The target was Late endosomal/lysosomal adaptor and MAPK and MTOR activator 4, from Strongyloididae.

Target sequence: MVNEVNVLSKISGATGYMIINDGELIRSGGDLEGDVEKAEIIIKLLSTCSGHHLTAINEKWNCLTIEFENVLYGITVSSSMKHTVVIRKSIDT

Starting minibinder: LERVFEKARGSPAVVRRLARLLLRLFGEPEGVVVQFFFDGEPEPRRFRIDFDGRTVRIYLERRN

Here is the predicted structure of the unmutated complex.
Amino acid sequence: MVNEVNVLSKISGATGYMIINDGELIRSGGDLEGDVEKAEIIIKLLSTCSGHHLTAINEKWNCLTIEFENVLYGITVSSSMKHTVVIRKSIDT
Amino acid sequence: LERVFEKARGSPAVVRRLARLLLRLFGEPEGVVVQFFFDGEPEPRRFRIDFDGRTVRIYLERRN
């Protein structure tokens, strides 16, 4: 085991994380460790959602959540739009 | 809260791309909730994306 568990224990409810810069996976941990495929999926999701096609309004957002069953992805994009932080959380009832 | 579902705006190509990406992310989801947090809004805008076999539907949840 590496120290990734200690990092995740400092993020409430998190099971994994990613830091993505300019489409490149820079840092990751937990159940997202080294998952370049998911990083690619998430960047493509952000690109697909930019331009506000789903809202039809030229309004800015820098955070979204994607949720199915007991899994949630919280995704934050920096003001520069170059840095993306992804947190995966397990939601248990 | 009253939930009102309507077809989300967007080209069919954008809708299909989003659906394929969500399928890759979750495998075989029956429904996915996406929430966008816009600056200055007290509530996020919430979308439900339903997968019905080969059909994908996106509904915008209206806030009252």

All structures and binding changes below came from a model's predictions for each variant, not from measurements.

## Trial 1: Phe47Tyr

The binder's Phe47, on strand 3, rested against target loop residues Leu54 and Thr55. The predicted outcome of Phe47Tyr was no real change in binding, so the parent sequence stayed. Tyrosine hydrogen-bonded to the Leu54 backbone, perhaps trading packing for a polar contact of similar value.

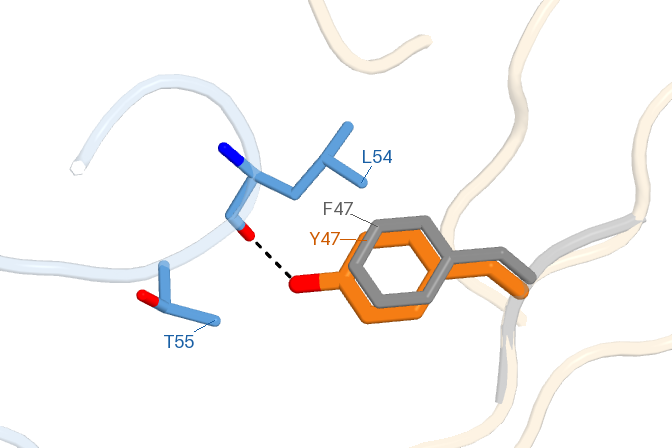
Phe47Tyr, with the old side chain gray, the new one orange, and target Leu54 and Thr55 blue. Here and below, any dashes link polar atoms that lie close in one sampled model; some don't hold up in repeat predictions, and the text doesn't count them.

## Trial 2: Arg17Tyr/Val33Trp

Arg17, on helix 1, packed against and hydrogen-bonded to target Thr48, while Val33, on strand 2, paired backbones with target Glu67. The binder bearing Arg17Tyr/Val33Trp underperformed the parent sequence in the prediction and was dropped. Trp33 kept the backbone bond, but Tyr17 only grazed target Lys44 and Thr48. Losing the arginine's contacts was a plausible cause, though neither substitution was tested alone.

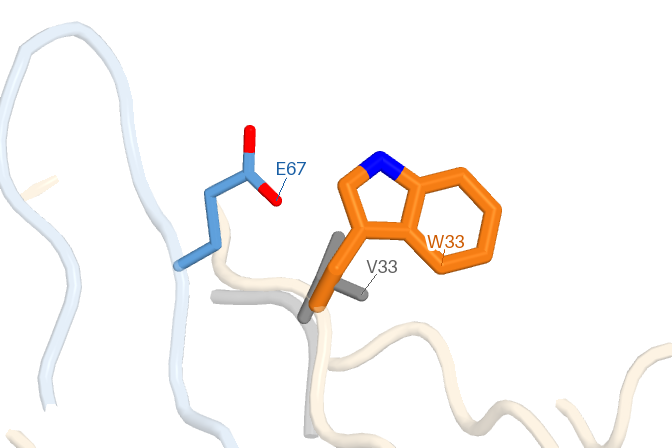
Val33Trp beside target Glu67.

## Trial 3: Glu41Arg

The binder's loop residue Glu41 sat near another negative charge, target Glu59. Against the parent sequence, the Glu41Arg variant's modelled binding was judged equivalent, and it was not kept. Arg41 merely brushed target Ile57, and binder Arg45 lost its salt bridge to Glu59, possibly cancelling any relief from repulsion.

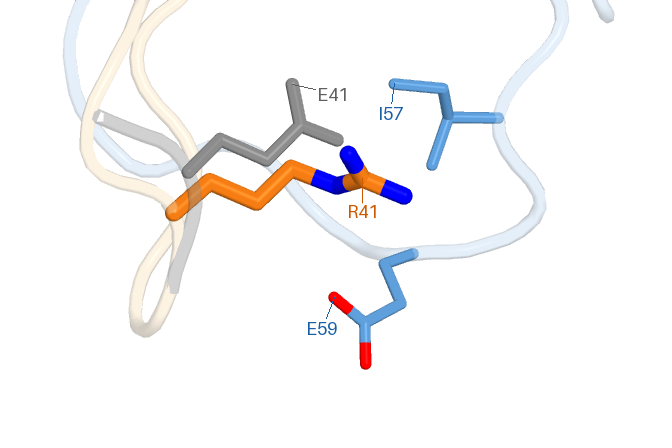
Glu41Arg with target Ile57 and Glu59.

## Trial 4: Val34Thr/Phe36Val

On strand 2, Val34 touched target Ile66, and Phe36 nestled among target Cys49, Leu54, Trp61 and Leu64. With Val34Thr/Phe36Val introduced, predicted affinity fell sharply, and the parent sequence stood. The model could not place this binder reliably. Adding a hydroxyl at one hydrophobic contact while shrinking another probably undermined the strand's packing.

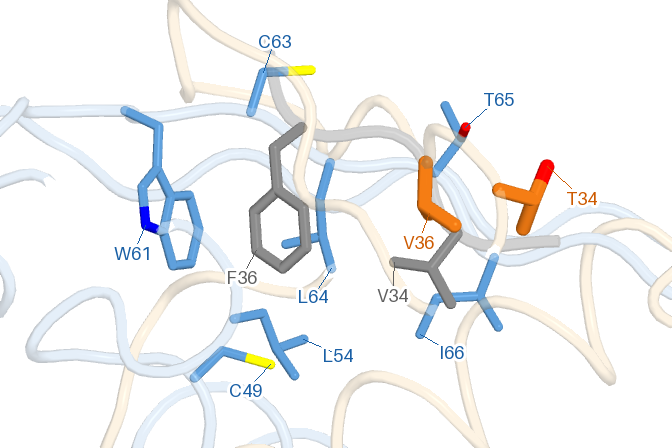
Val34Thr/Phe36Val laid onto the parent's pose, with target residues including Cys49, Leu54, Trp61, Leu64 and Ile66.

## Trial 5: Glu30Tyr/Phe47His

Glu30, in a binder loop, scarcely reached target Phe68, whereas Phe47 lay against target Leu54 and Thr55. Glu30Tyr/Phe47His resulted in a predicted loss of binding and was discarded. Tyr30 remained peripheral, and His47 made only glancing contact with Leu54. The smaller, more polar ring may have covered that leucine less well.

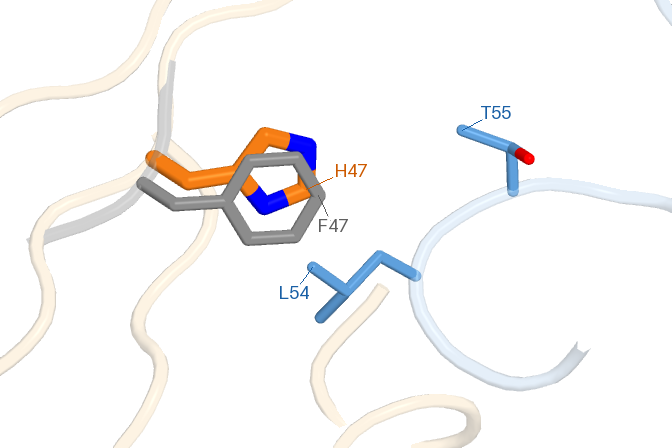
Phe47His near target Leu54 and Thr55.

## Trial 6: Glu6Ser/Glu41Arg

Glu6, on strand 1, had no consistent target contact, and Glu41 still faced target Glu59. The binder bearing Glu6Ser/Glu41Arg was predicted to outperform the parent sequence and replaced it.

Arg41 now formed a salt bridge with Glu59, while binder Arg45 lost its own. Binder Phe36, Phe37 and Phe38 gained contacts with target Thr55, Asn62 and Ile57, respectively, and binder Asp39 lost its backbone bond to target Lys60. Since Glu41Arg alone had been neutral, Ser6 apparently mattered, alone or in combination, perhaps by shifting the binder's charge.

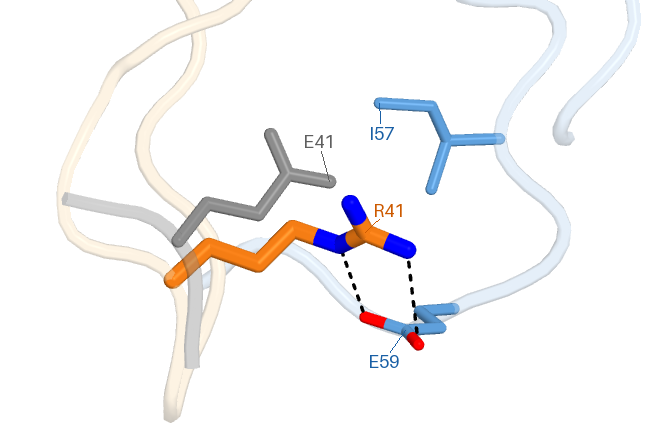
Glu41Arg alongside target Ile57 and Glu59.

## Trial 7: Gly10Tyr/Phe37Gln

Binder loop residue Gly10 skimmed target His53. Phe37, on strand 2, made backbone bonds to target Asn62 and Cys63 and lay over Cys63 and Thr65. The Gly10Tyr/Phe37Gln variant's computed binding was judged far worse than the parent sequence's, ruling it out.

Tyr10 reached target Leu54 and Thr55, and Gln37 kept the backbone bonds. However, Thr65 lost both the ring's packing and its side-chain hydrogen bond with binder Gln35. Either that loss or the added bulk in the loop could have been responsible.

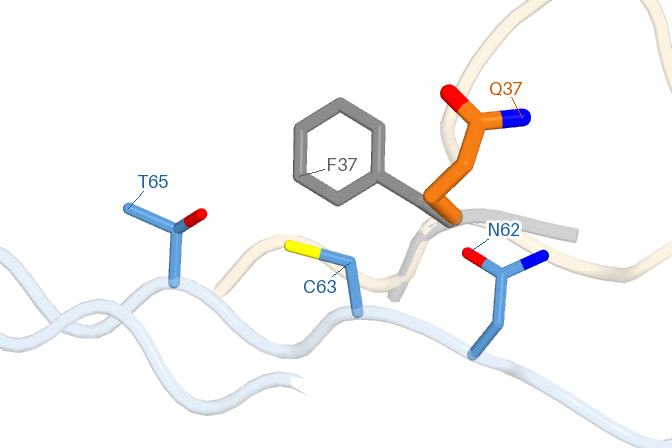
Phe37Gln with target Asn62, Cys63 and Thr65.

## Trial 8: Leu21Asn/Phe38Ser

Leu21, on helix 1, met the target helix at Ile41, Lys44 and Leu45. Phe38, on strand 2, contacted target Thr55, Ile57, Glu59, Lys60 and Trp61. With Leu21Asn/Phe38Ser introduced, expected affinity dropped steeply, and the pair was rejected. No dependable bound structure emerged, plausibly because two separate hydrophobic contacts became small and polar at once.

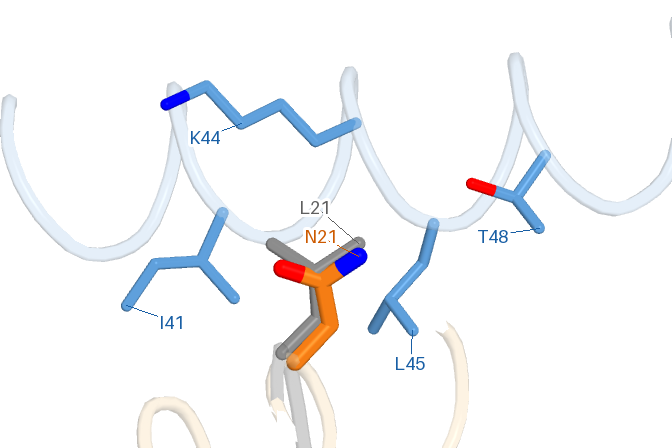
Leu21Asn with target Ile41, Lys44, Leu45 and Thr48.

## Trial 9: Phe47Tyr

In the updated parent sequence, Phe47 still leaned on target Leu54 and Thr55. The computed outcome of Phe47Tyr was essentially unchanged binding, so phenylalanine stayed. This time tyrosine packed against Thr55 and hydrogen-bonded to its backbone, again suggesting that the hydroxyl offered no net benefit.

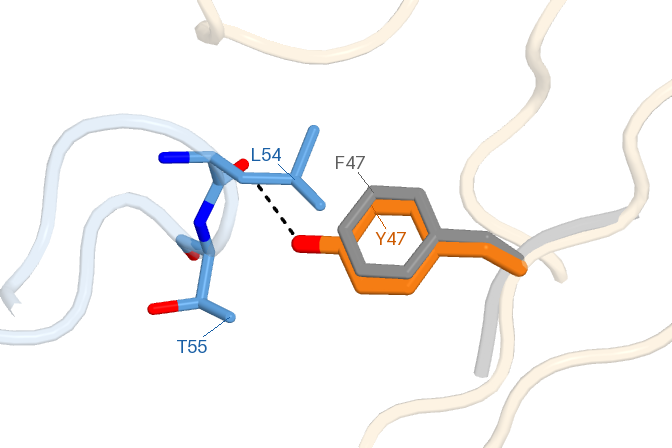
Phe47Tyr beside target Leu54 and Thr55.

## Trial 10: Gly31Arg

Gly31, on strand 2, lay at the fringe of target Glu67 and Phe68. The binder bearing Gly31Arg outperformed the parent sequence in the model and was carried forward. Arg31 was equally peripheral, so direct contacts did not explain the gain. Longer-range attraction to target Glu67 and Glu69 was one possibility.

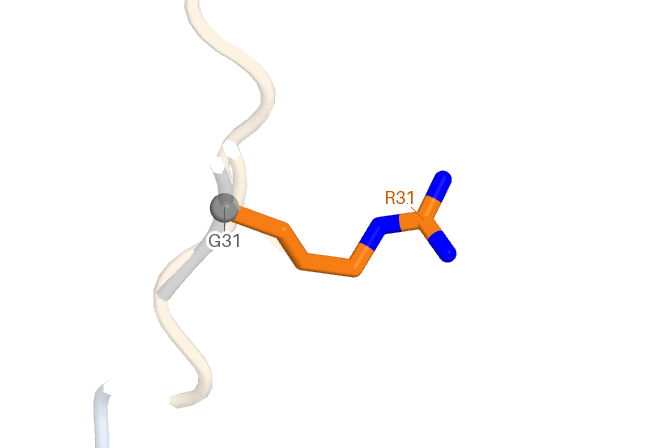
Gly31Arg, with no target residue close enough to draw.

## Trial 11: Gly10Ala/Leu21Glu

Gly10 now shared a backbone hydrogen bond with target His53, and Leu21 touched target Ile41, Lys44 and Leu45. The Gly10Ala/Leu21Glu variant's predicted binding was judged better, making it the parent sequence.

Ala10 only brushed target His53 and Leu54. Glu21 kept the packing against Lys44 and Leu45 and added a hydrogen bond to target Thr48. Binder Leu22 and Leu25 settled onto target Phe68, while binder Phe26 left target Ile66 and Tyr73. Glutamate may have suited this partly polar helix face by offering both methylenes and a hydrogen-bonding tip, but its contribution could not be separated from alanine's.

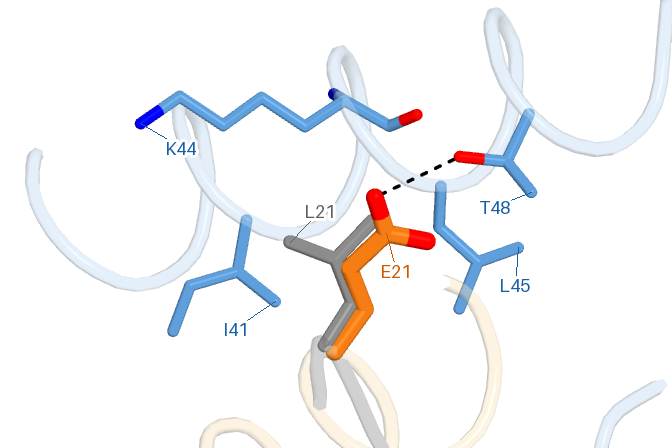
Leu21Glu with target Ile41, Lys44, Leu45 and Thr48.

## Trial 12: Glu21Asp/Arg31Lys

Glu21 engaged target Lys44, Leu45 and Thr48, while Arg31 hovered near target Glu67, Phe68 and Glu69. With Glu21Asp/Arg31Lys introduced, modelled affinity fell, and neither substitution was retained. Asp21 held onto Leu45 and Thr48 but no longer packed against Lys44, and Lys31 stayed marginal. Both charges were conserved, which pointed to side-chain reach or shape.

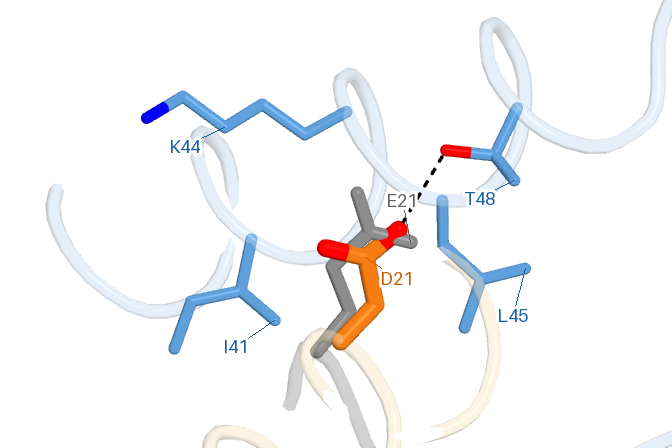
Glu21Asp with target Ile41, Lys44, Leu45 and Thr48.

## Trial 13: Phe36His

The binder's Phe36 sat among target Cys49, Leu54, Thr55, Trp61 and Leu64. The outcome of Phe36His was a large predicted loss of binding, so phenylalanine remained. The variant had no trustworthy placement on the target. This largely hydrophobic site probably could not compensate for burying histidine's polar nitrogens.

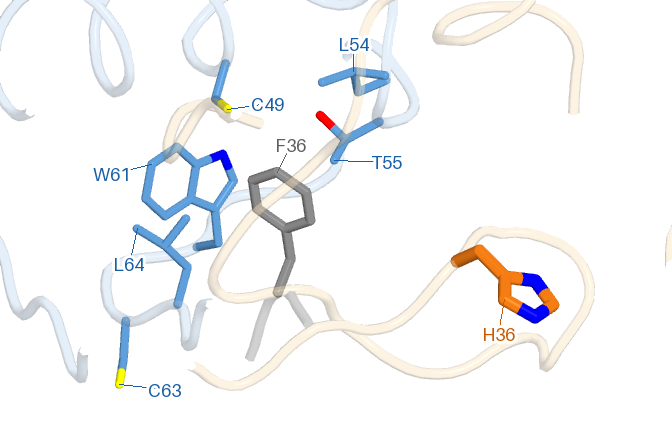
Phe36His laid onto the parent's pose, with target Cys49, Leu54, Thr55, Trp61, Cys63 and Leu64.

## Trial 14: Arg41Glu/Ile58Leu

Arg41 packed against target Glu59 and formed a salt bridge with it, while Ile58, on strand 4, grazed target Leu54. The binder bearing Arg41Glu/Ile58Leu was predicted to underperform the parent sequence and was set aside. Leu58 made similarly faint contact, but Glu41 put like charges together again, the likelier explanation.

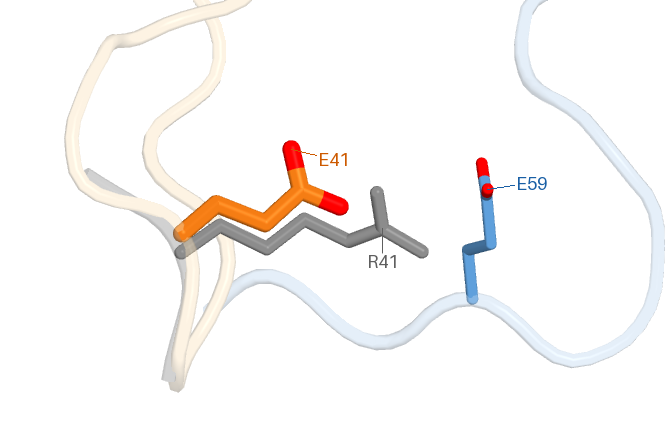
Arg41Glu beside target Glu59.

## Trial 15: Phe36Leu/Phe38Pro

Phe36 occupied its hydrophobic site, and Phe38 lay against target Thr55, Glu59, Lys60 and Trp61. The Phe36Leu/Phe38Pro variant's computed binding was judged comparable to that of the parent sequence, which was kept.

Leu36 packed only against Trp61, and Pro38 only against Glu59. New contacts, including binder Arg9 with target Ala56 and the binder's Arg31 backbone with target Glu69, may have compensated. Both replacements were also nonpolar, but the contacts did not fully explain this tolerance.

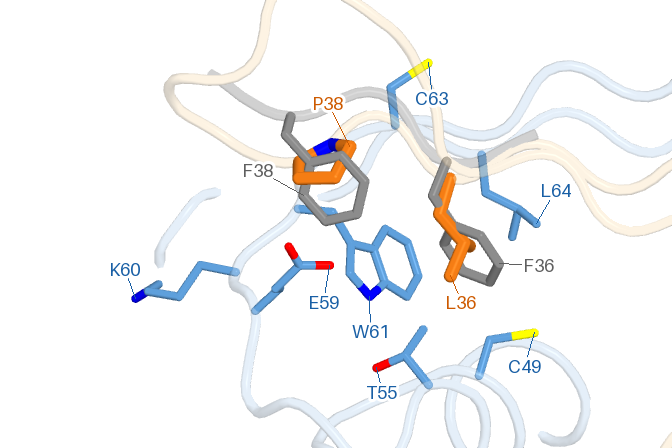
Phe36Leu/Phe38Pro with target residues including Cys49, Thr55, Glu59, Trp61 and Leu64.

## Trial 16: Gln35Phe

Gln35, on strand 2, hydrogen-bonded to target Thr65 through both backbone and side chain. With Gln35Phe introduced, predicted affinity fell far below that of the parent sequence, and glutamine stayed. Phe35 preserved only the backbone bond, and binder Leu22 and Leu25 lost contact with target Phe68. Thr65 appeared to favor a polar partner here.

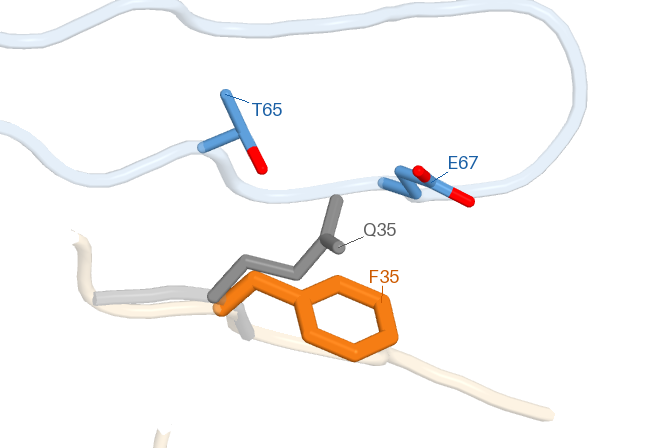
Gln35Phe with target Thr65 and Glu67.

## What the predictions favored

The best design carried Glu6Ser/Gly10Ala/Leu21Glu/Gly31Arg/Glu41Arg. It had a confidently modelled interface and far better predicted binding than the starting design.

Final sequence: LERVFSKARASPAVVRRLARELLRLFGEPERVVVQFFFDGRPEPRRFRIDFDGRTVRIYLERRN

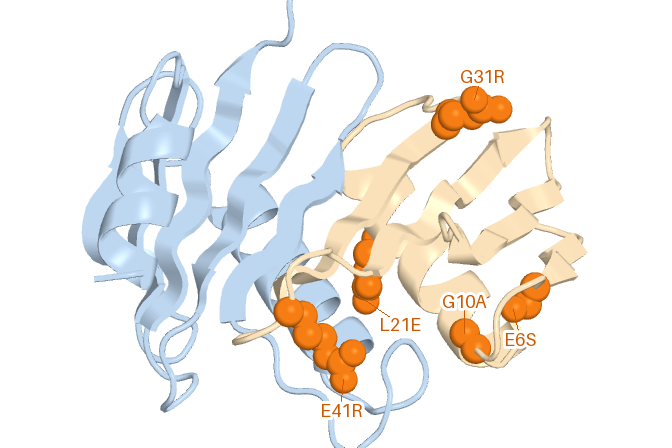
The final complex, with the target pale blue, the binder pale orange and the substituted side chains as orange spheres.

The predictions favored a binder strand paired with target Cys63, Thr65 and Glu67, carrying a hydrogen-bonding side chain at position 35 and a sizeable hydrophobe at 36. Paired substitutions suggested keeping binder positions 34, 37 and 38 nonpolar too. At 47, phenylalanine and tyrosine served about equally.

On the binder's helix, the preferred arrangement had Arg17 and Glu21 bonding to target Thr48, with Leu22 and Leu25 covering target Phe68. Near the target's acidic residues, the model favored arginine at binder position 31 and, together with Ser6, at 41.

The clearest things to avoid were histidine at 36 and phenylalanine at 35. Valine at 36, aspartate at 21 and a return to glutamate at 41 were also predicted to fare worse, though each was tested only alongside another substitution.